# Shaping a minibinder for a winged helix-turn-helix regulator

Our target is a winged helix-turn-helix transcriptional regulator from Nitrospirota, or possibly one domain of it. The site combines a helical surface with a neighbouring strand.

Target sequence: MLLGRRGTMRRVSLTPQQCAKMLRLIGDNTRFRIVQTLLSREQCVGDLVRIVKTSQPHVSHHLRVLREAGLVQGIREGQRIWYRLAPAVQEHLTGTKGEALDFGCCKISFSRTALVAKS

We start from this 92-residue minibinder: QKKKLRIMRKPLKRIARILSSPKFNEDAIRIVRILFRILERKIEELEREIVSEEFRELVSAFDFLKFLFKQREKENKKGGGDAFPVKFEFYQ

This is the structural model for those sequences.
Amino acid sequence: MLLGRRGTMRRVSLTPQQCAKMLRLIGDNTRFRIVQTLLSREQCVGDLVRIVKTSQPHVSHHLRVLREAGLVQGIREGQRIWYRLAPAVQEHLTGTKGEALDFGCCKISFSRTALVAKS
Amino acid sequence: QKKKLRIMRKPLKRIARILSSPKFNEDAIRIVRILFRILERKIEELEREIVSEEFRELVSAFDFLKFLFKQREKENKKGGGDAFPVKFEFYQ
């Protein structure tokens, strides 16, 4: 839905409309934390509940919103469903540890808190 | 019309730079609040005149920056001197 084009090996810059939708989707407390957490590694729902510190129905709701928008993918492995950033979104990962999403129109970089205050 | 939207871009980029800076003191907070107030007024004026995807993108960026500002204020109050974990660059 957010990406209307078929996937490719190369990154595709988001259109202004896609950028606006992306910003609205991640500009939520719960969804922002879910996306931030999934930058590090894939997670099952139970782990997301513990890390995001809210109820399982609330996390599941926001995972569905993110999945329907094409940001997140759920993959069944054994008895659990593992969530990760969708492959099309992973194409926008940059930085030495994949800590940034560069959509062309904008870039969002996630870093550790309280580390460095330099100007 | 295009000129009117251009007036929004510079303040938006300035807010993004301040929110991404390691320094987030009272002066920075005051400047950001002033810029938000100016942009809110401009958005109210323009939404009566302009219906375009470019305008909607700028409003979405504005709303996202307000979200980041609230996040950064929370981090500031928790641990005084803690760096904000997110940088946002707007290239529009």

The binder's third helix lies along the target's helical surface. Its E53 and E57 touch target Q17 and P16, and its S60 hydrogen-bonds to target R24. Binder F64 sits against target L23, I26, G27 and I108, with F67, L68 and Q71 further along, around target N29 and F32. Binder residues 85 to 91 run beside target C105 to S111, paired through backbone hydrogen bonds.

All the structures and binding effects here are computational estimates, which only experiments could confirm. Every mutation is in the binder, and each mutant is built from and compared with the best design so far, which we call the reference.

## 1. E53I, F64I and K87V

Together, E53I, F64I and K87V are expected to hurt binding badly. The mutant has no reliable pose. In the reference, F64 reaches both the target's helix, at L23 and I26, and its strand, at I108. A shorter, branched isoleucine may not span that space, though we cannot separate its effect from the changes facing target Q17 and S109.

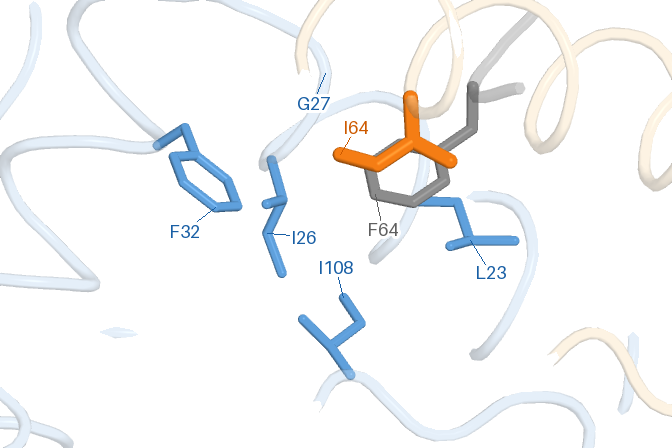
F64I is shown with target L23, I26, G27, F32 and I108, with the old side chain gray, the new one orange and the target's residues blue. The close-ups each come from a single predicted structure, whose polar contacts are dashed; the discussion ignores those that don't recur across predictions.

## 2. R56E, F64Y and E89M

We expect R56E, F64Y and E89M to hurt severely. Again, the binder cannot be placed with confidence. R56 only grazes target A20 in the reference, while E89 rests on target K107. Tyrosine keeps the ring at 64 but would bring a hydroxyl into greasy surroundings, a plausible cost that this combination does not isolate.

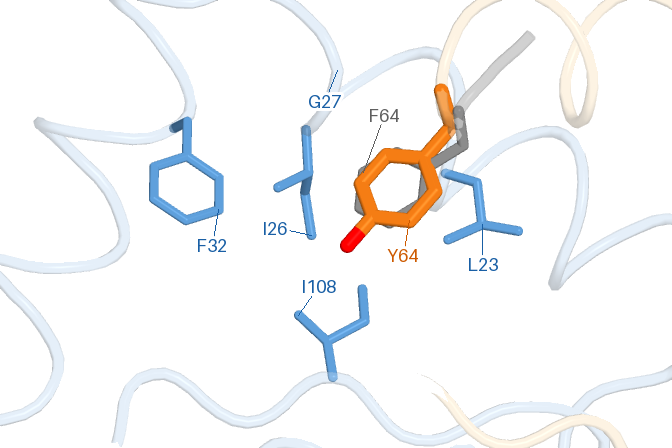
F64Y is shown beside target L23, I26, G27, F32 and I108.

## 3. F64R, F67W and A83V

The combination of F64R, F67W and A83V is expected to hurt a great deal. No dependable complex emerges. Arginine would put a charge against target L23 and I26, and tryptophan may crowd the patch from target G27 to F32 that F67 covers. A83 has no stable contact to lose.

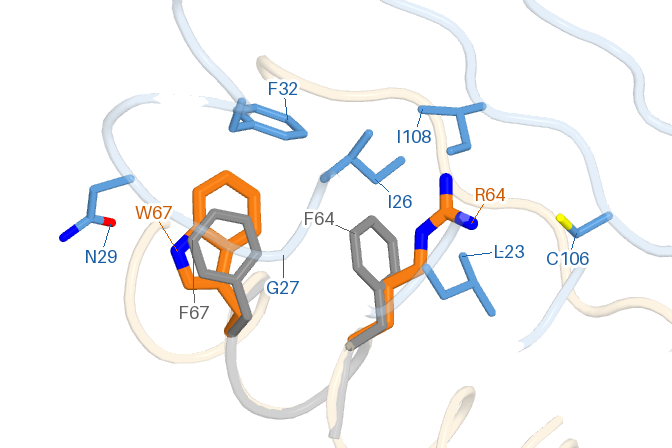
F64R and F67W are overlaid on the reference pose, among target L23, I26, G27, N29, F32 and I108.

## 4. E57D, Q71R and E89F

With E57D, Q71R and E89F, the changes are expected to hurt. The shorter D57 touches target A20 instead of P16. R71 keeps the hydrogen bond to target N29 and adds packing on F32, while F89 preserves the contacts with target K107. Losing P16, or the negative charge beside K107, might outweigh the new packing.

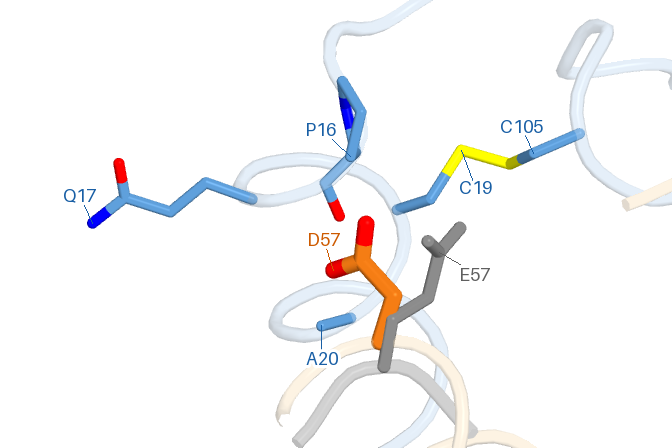
E57D is shown near target P16, Q17, C19, A20 and C105.

## 5. F67Y, L68I and E75D

Next come F67Y, L68I and E75D, which are expected to hurt heavily. The pose becomes uncertain. Both F67 and L68 lean on target F32 in the reference, so adding a hydroxyl to one and moving the branch point of the other may disturb a shared fit. E75 makes no lasting contact.

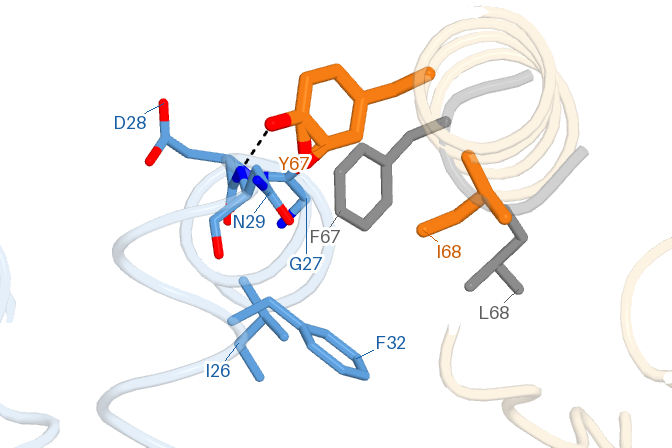
F67Y and L68I are shown with target I26, G27, D28, N29 and F32.

## 6. N25D, A83E and K87P

N25D, A83E and K87P are expected to hurt sharply. We get no trustworthy placement. Binder N25 and A83 have no steady partners on the target, but K87 pairs with target S109 through its backbone. Proline lacks an amide hydrogen and fits strands poorly, making it the likeliest cause.

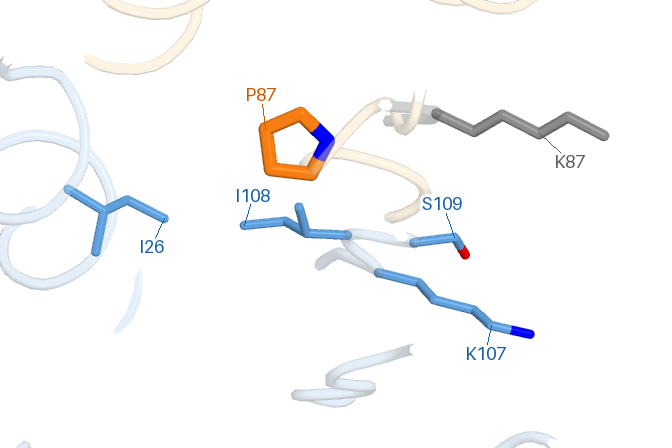
K87P is overlaid on the reference pose beside target I26, K107, I108 and S109.

## 7. E53Q, L68E and D82Y

Introducing E53Q, L68E and D82Y is expected to hurt greatly. The model settles on no convincing arrangement. Glutamine is a mild change opposite target Q17, and D82 has no regular contact. Suspicion therefore falls on L68E, which puts a carboxylate where leucine meets the ring of target F32.

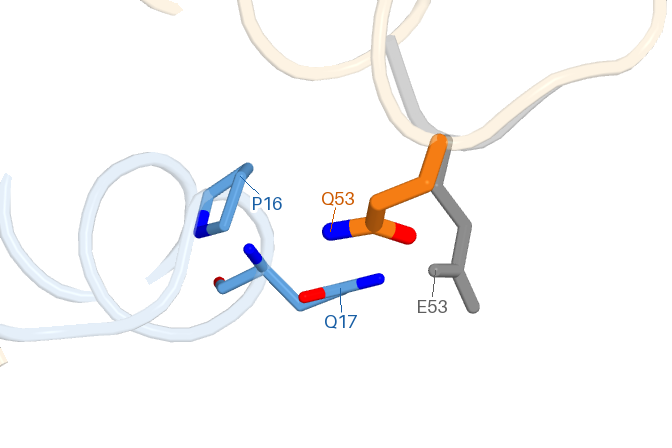
E53Q is overlaid on the reference pose next to target P16 and Q17.

## 8. E53P, F67Y and E75M

The set E53P, F67Y and E75M is expected to hurt. P53 still touches target Q17, Y67 keeps the partners of F67, and M75 remains uninvolved. Binder E54 even gains target P16, while S60 gains L23 and a hydrogen bond to the backbone of A20. These contacts do not explain the decline, though proline may strain the helix. Notice that F67Y can keep a pose, so it cannot alone account for mutant 5.

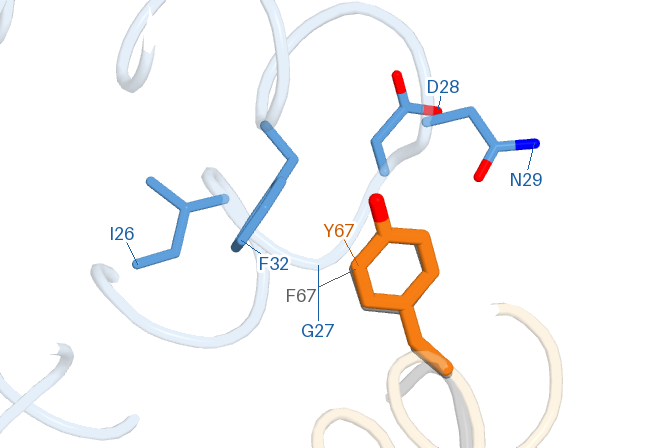
F67Y is shown against target I26, G27, D28, N29 and F32.

## 9. P85Q, V86I and Y91N

We expect P85Q, V86I and Y91N to hurt. Q85 retains the backbone bond to target S111, but I86 keeps only F32 and loses F110. N91 trades the tyrosine's packing on target C105, C106 and K107, and its backbone bond to C105, for packing and a hydrogen bond at G104. Binder E53 and E89 also lose packing. A small polar residue probably covers this patch poorly.

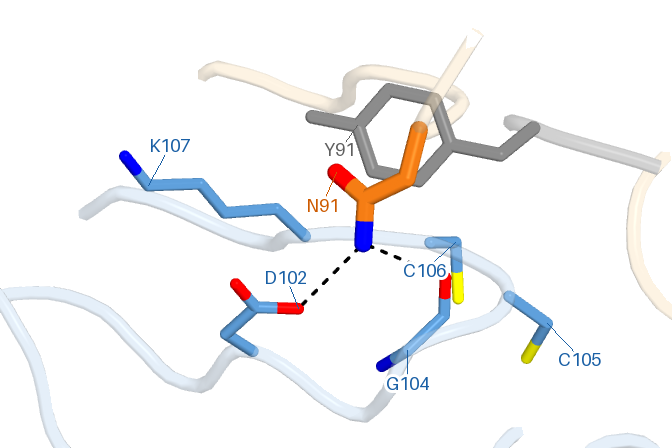
Y91N is shown with target D102, G104, C105, C106 and K107.

## 10. S60G, L68Y and E89P

Here S60G, L68Y and E89P are expected to hurt badly. The binding geometry is left unresolved, and each mutation could contribute. Glycine removes the hydroxyl that bonds to target R24, tyrosine adds bulk against target F32, and proline threatens the backbone pairing with target K107.

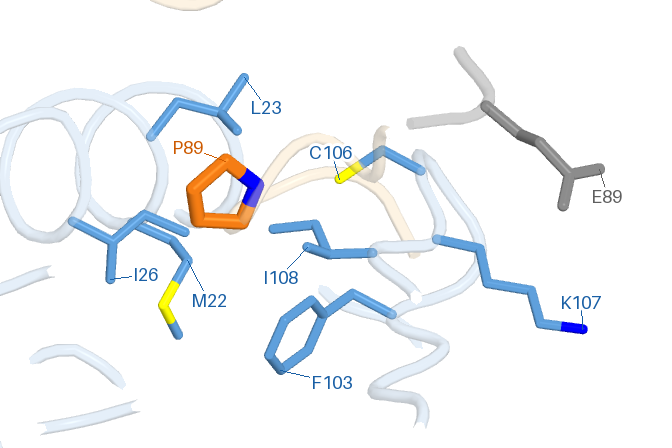
E89P is overlaid on the reference pose near target L23, I26, C106, K107 and I108.

## 11. K23L, K87Q and E89W

Combining K23L, K87Q and E89W is expected to hurt severely. No credible pose remains. Binder K23 has no steady contact, and glutamine and tryptophan should both permit the backbone bonds to target S109 and K107. Tryptophan's bulk might interfere, but the reference contacts offer no clear explanation.

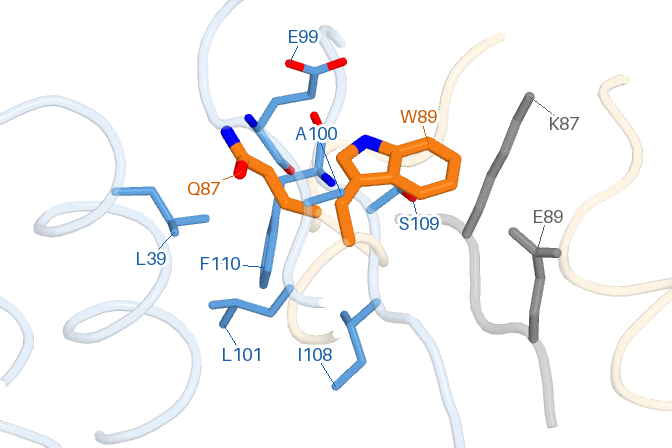
E89W and K87Q are overlaid on the reference pose, with target L101, I108, S109 and F110 among the residues drawn.

## 12. F67M, L68V and Q71N

F67M, L68V and Q71N are expected to hurt a great deal. We cannot say where this mutant sits. The mutations remove a ring and shorten a leucine beside target F32, and shorten the amide side chain that reaches target N29. Together they may leave this end of the helix short of its partners.

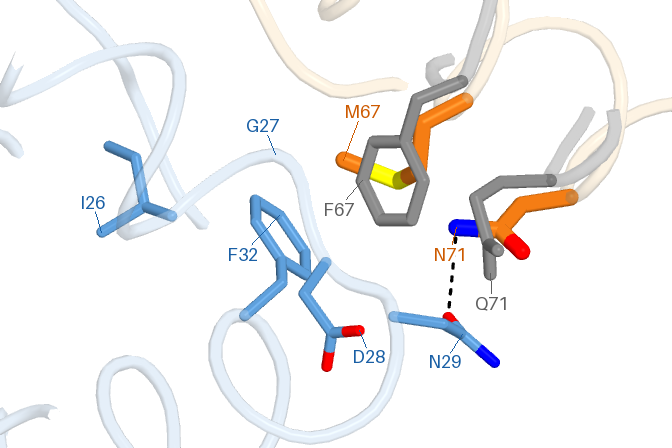
F67M and Q71N are shown with target I26, G27, D28, N29 and F32.

## 13. R56E, D63F and Y91L

Together, R56E, D63F and Y91L are expected to help. L91 keeps the tyrosine's packing and its backbone bond to target C105, and adds G104, suggesting that leucine suits this patch. E56 still only brushes target A20, though the charge reversal may suit nearby target R24, and F63 makes no steady contact. Binder S60 gains a bond to the backbone of target A20, while E89 loses packing on K107. We cannot divide the credit, and all three mutations enter the new reference.

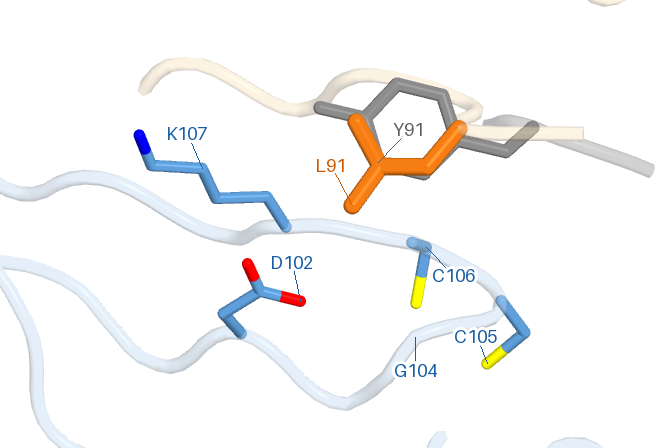
Y91L is shown with target D102, G104, C105, C106 and K107.

## 14. E53R, E89R and L91M

We expect E53R, E89R and L91M to hurt. R53 still touches target Q17, and R89 keeps the backbone bond to target K107, but brings a positive charge near that lysine. M91 holds target G104 to C106 while losing K107. Repulsion and reduced packing are both plausible, and the reference stands.

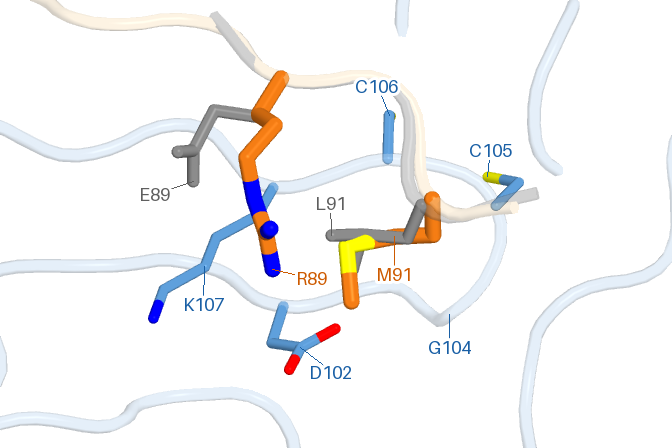
L91M and E89R are shown beside target D102, G104, C105, C106 and K107.

## 15. E56I, E57D and A61F

E56I, E57D and A61F are expected to hurt heavily. The pose is no longer reliable. E57 now rests on target P16 and C19, which aspartate may not reach, and A61 just skims target L23, where a ring might not fit. Since mutant 4 keeps a pose with E57D, that mutation is unlikely to be the whole explanation.

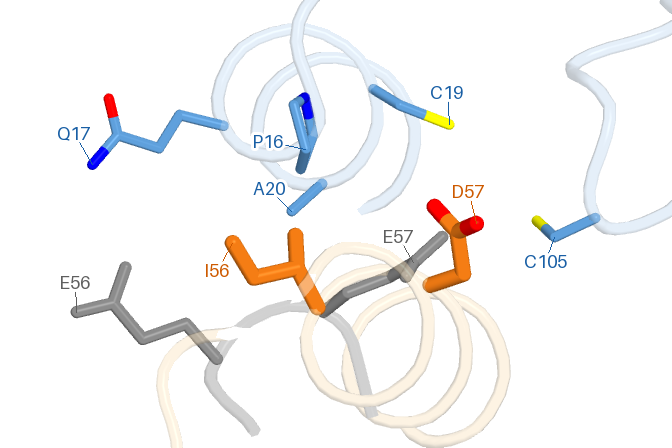
E57D and E56I are shown near target P16, Q17, C19, A20 and C105.

## 16. K3E, E57L and K87A

The combination of K3E, E57L and K87A is expected to help. L57 keeps target P16 and C19 and also reaches C105, plausibly because leucine matches these nonpolar neighbours better than glutamate does. A87 preserves the backbone bond to target S109, and E3 has no steady contact. Binder S60 gains packing on target L23 and E89 regains K107, while F88 loses I108. All three mutations are carried forward, with none tested alone.

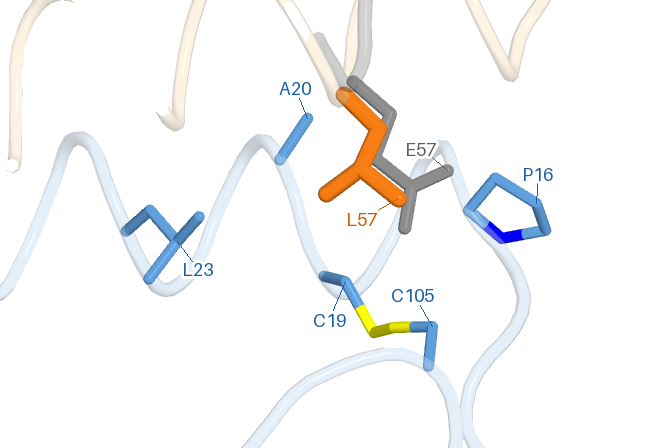
E57L is shown among target P16, C19, A20, L23 and C105.

## What this target wants

Mutant 16 is the best design overall, carrying K3E, R56E, E57L, D63F, K87A and Y91L. It is predicted to bind far better than the start, and its confidently modelled interface includes a salt bridge from binder E56 to target R24.

Final sequence: QKEKLRIMRKPLKRIARILSSPKFNEDAIRIVRILFRILERKIEELEREIVSEEFELLVSAFFFLKFLFKQREKENKKGGGDAFPVAFEFLQ

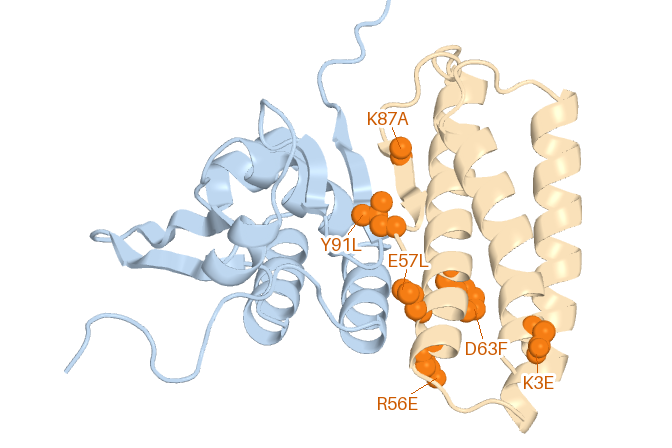
The final complex shows the target in pale blue and the binder in pale orange, with side chains that differ from the start as orange spheres.

The predictions favor a helix with phenylalanines at 64 and 67, covering target L23, I26, G27 and F32. Around them, they favor a small hydroxyl at 60 and an acid at 56 for target R24, and glutamine at 71 for target N29. Leucine at 68 seems worth keeping, since every mutant replacing it loses its pose, although it is not among the final contacts.

Along the strand, they favor intact backbone pairing from binder 87, 89 and 91 to target S109, K107 and C105. Alanine suffices at 87, glutamate suits 89, and V86 and F88 supply hydrophobic packing. Leucines at 57 and 91 suit the nonpolar patches around target C19, C105 and C106.

Because the mutations always come in groups, the warnings are inferences too. The predictions favor avoiding proline in the paired strand, positive charge beside target K107, short polar residues at 57 and 91, and any replacement of F64.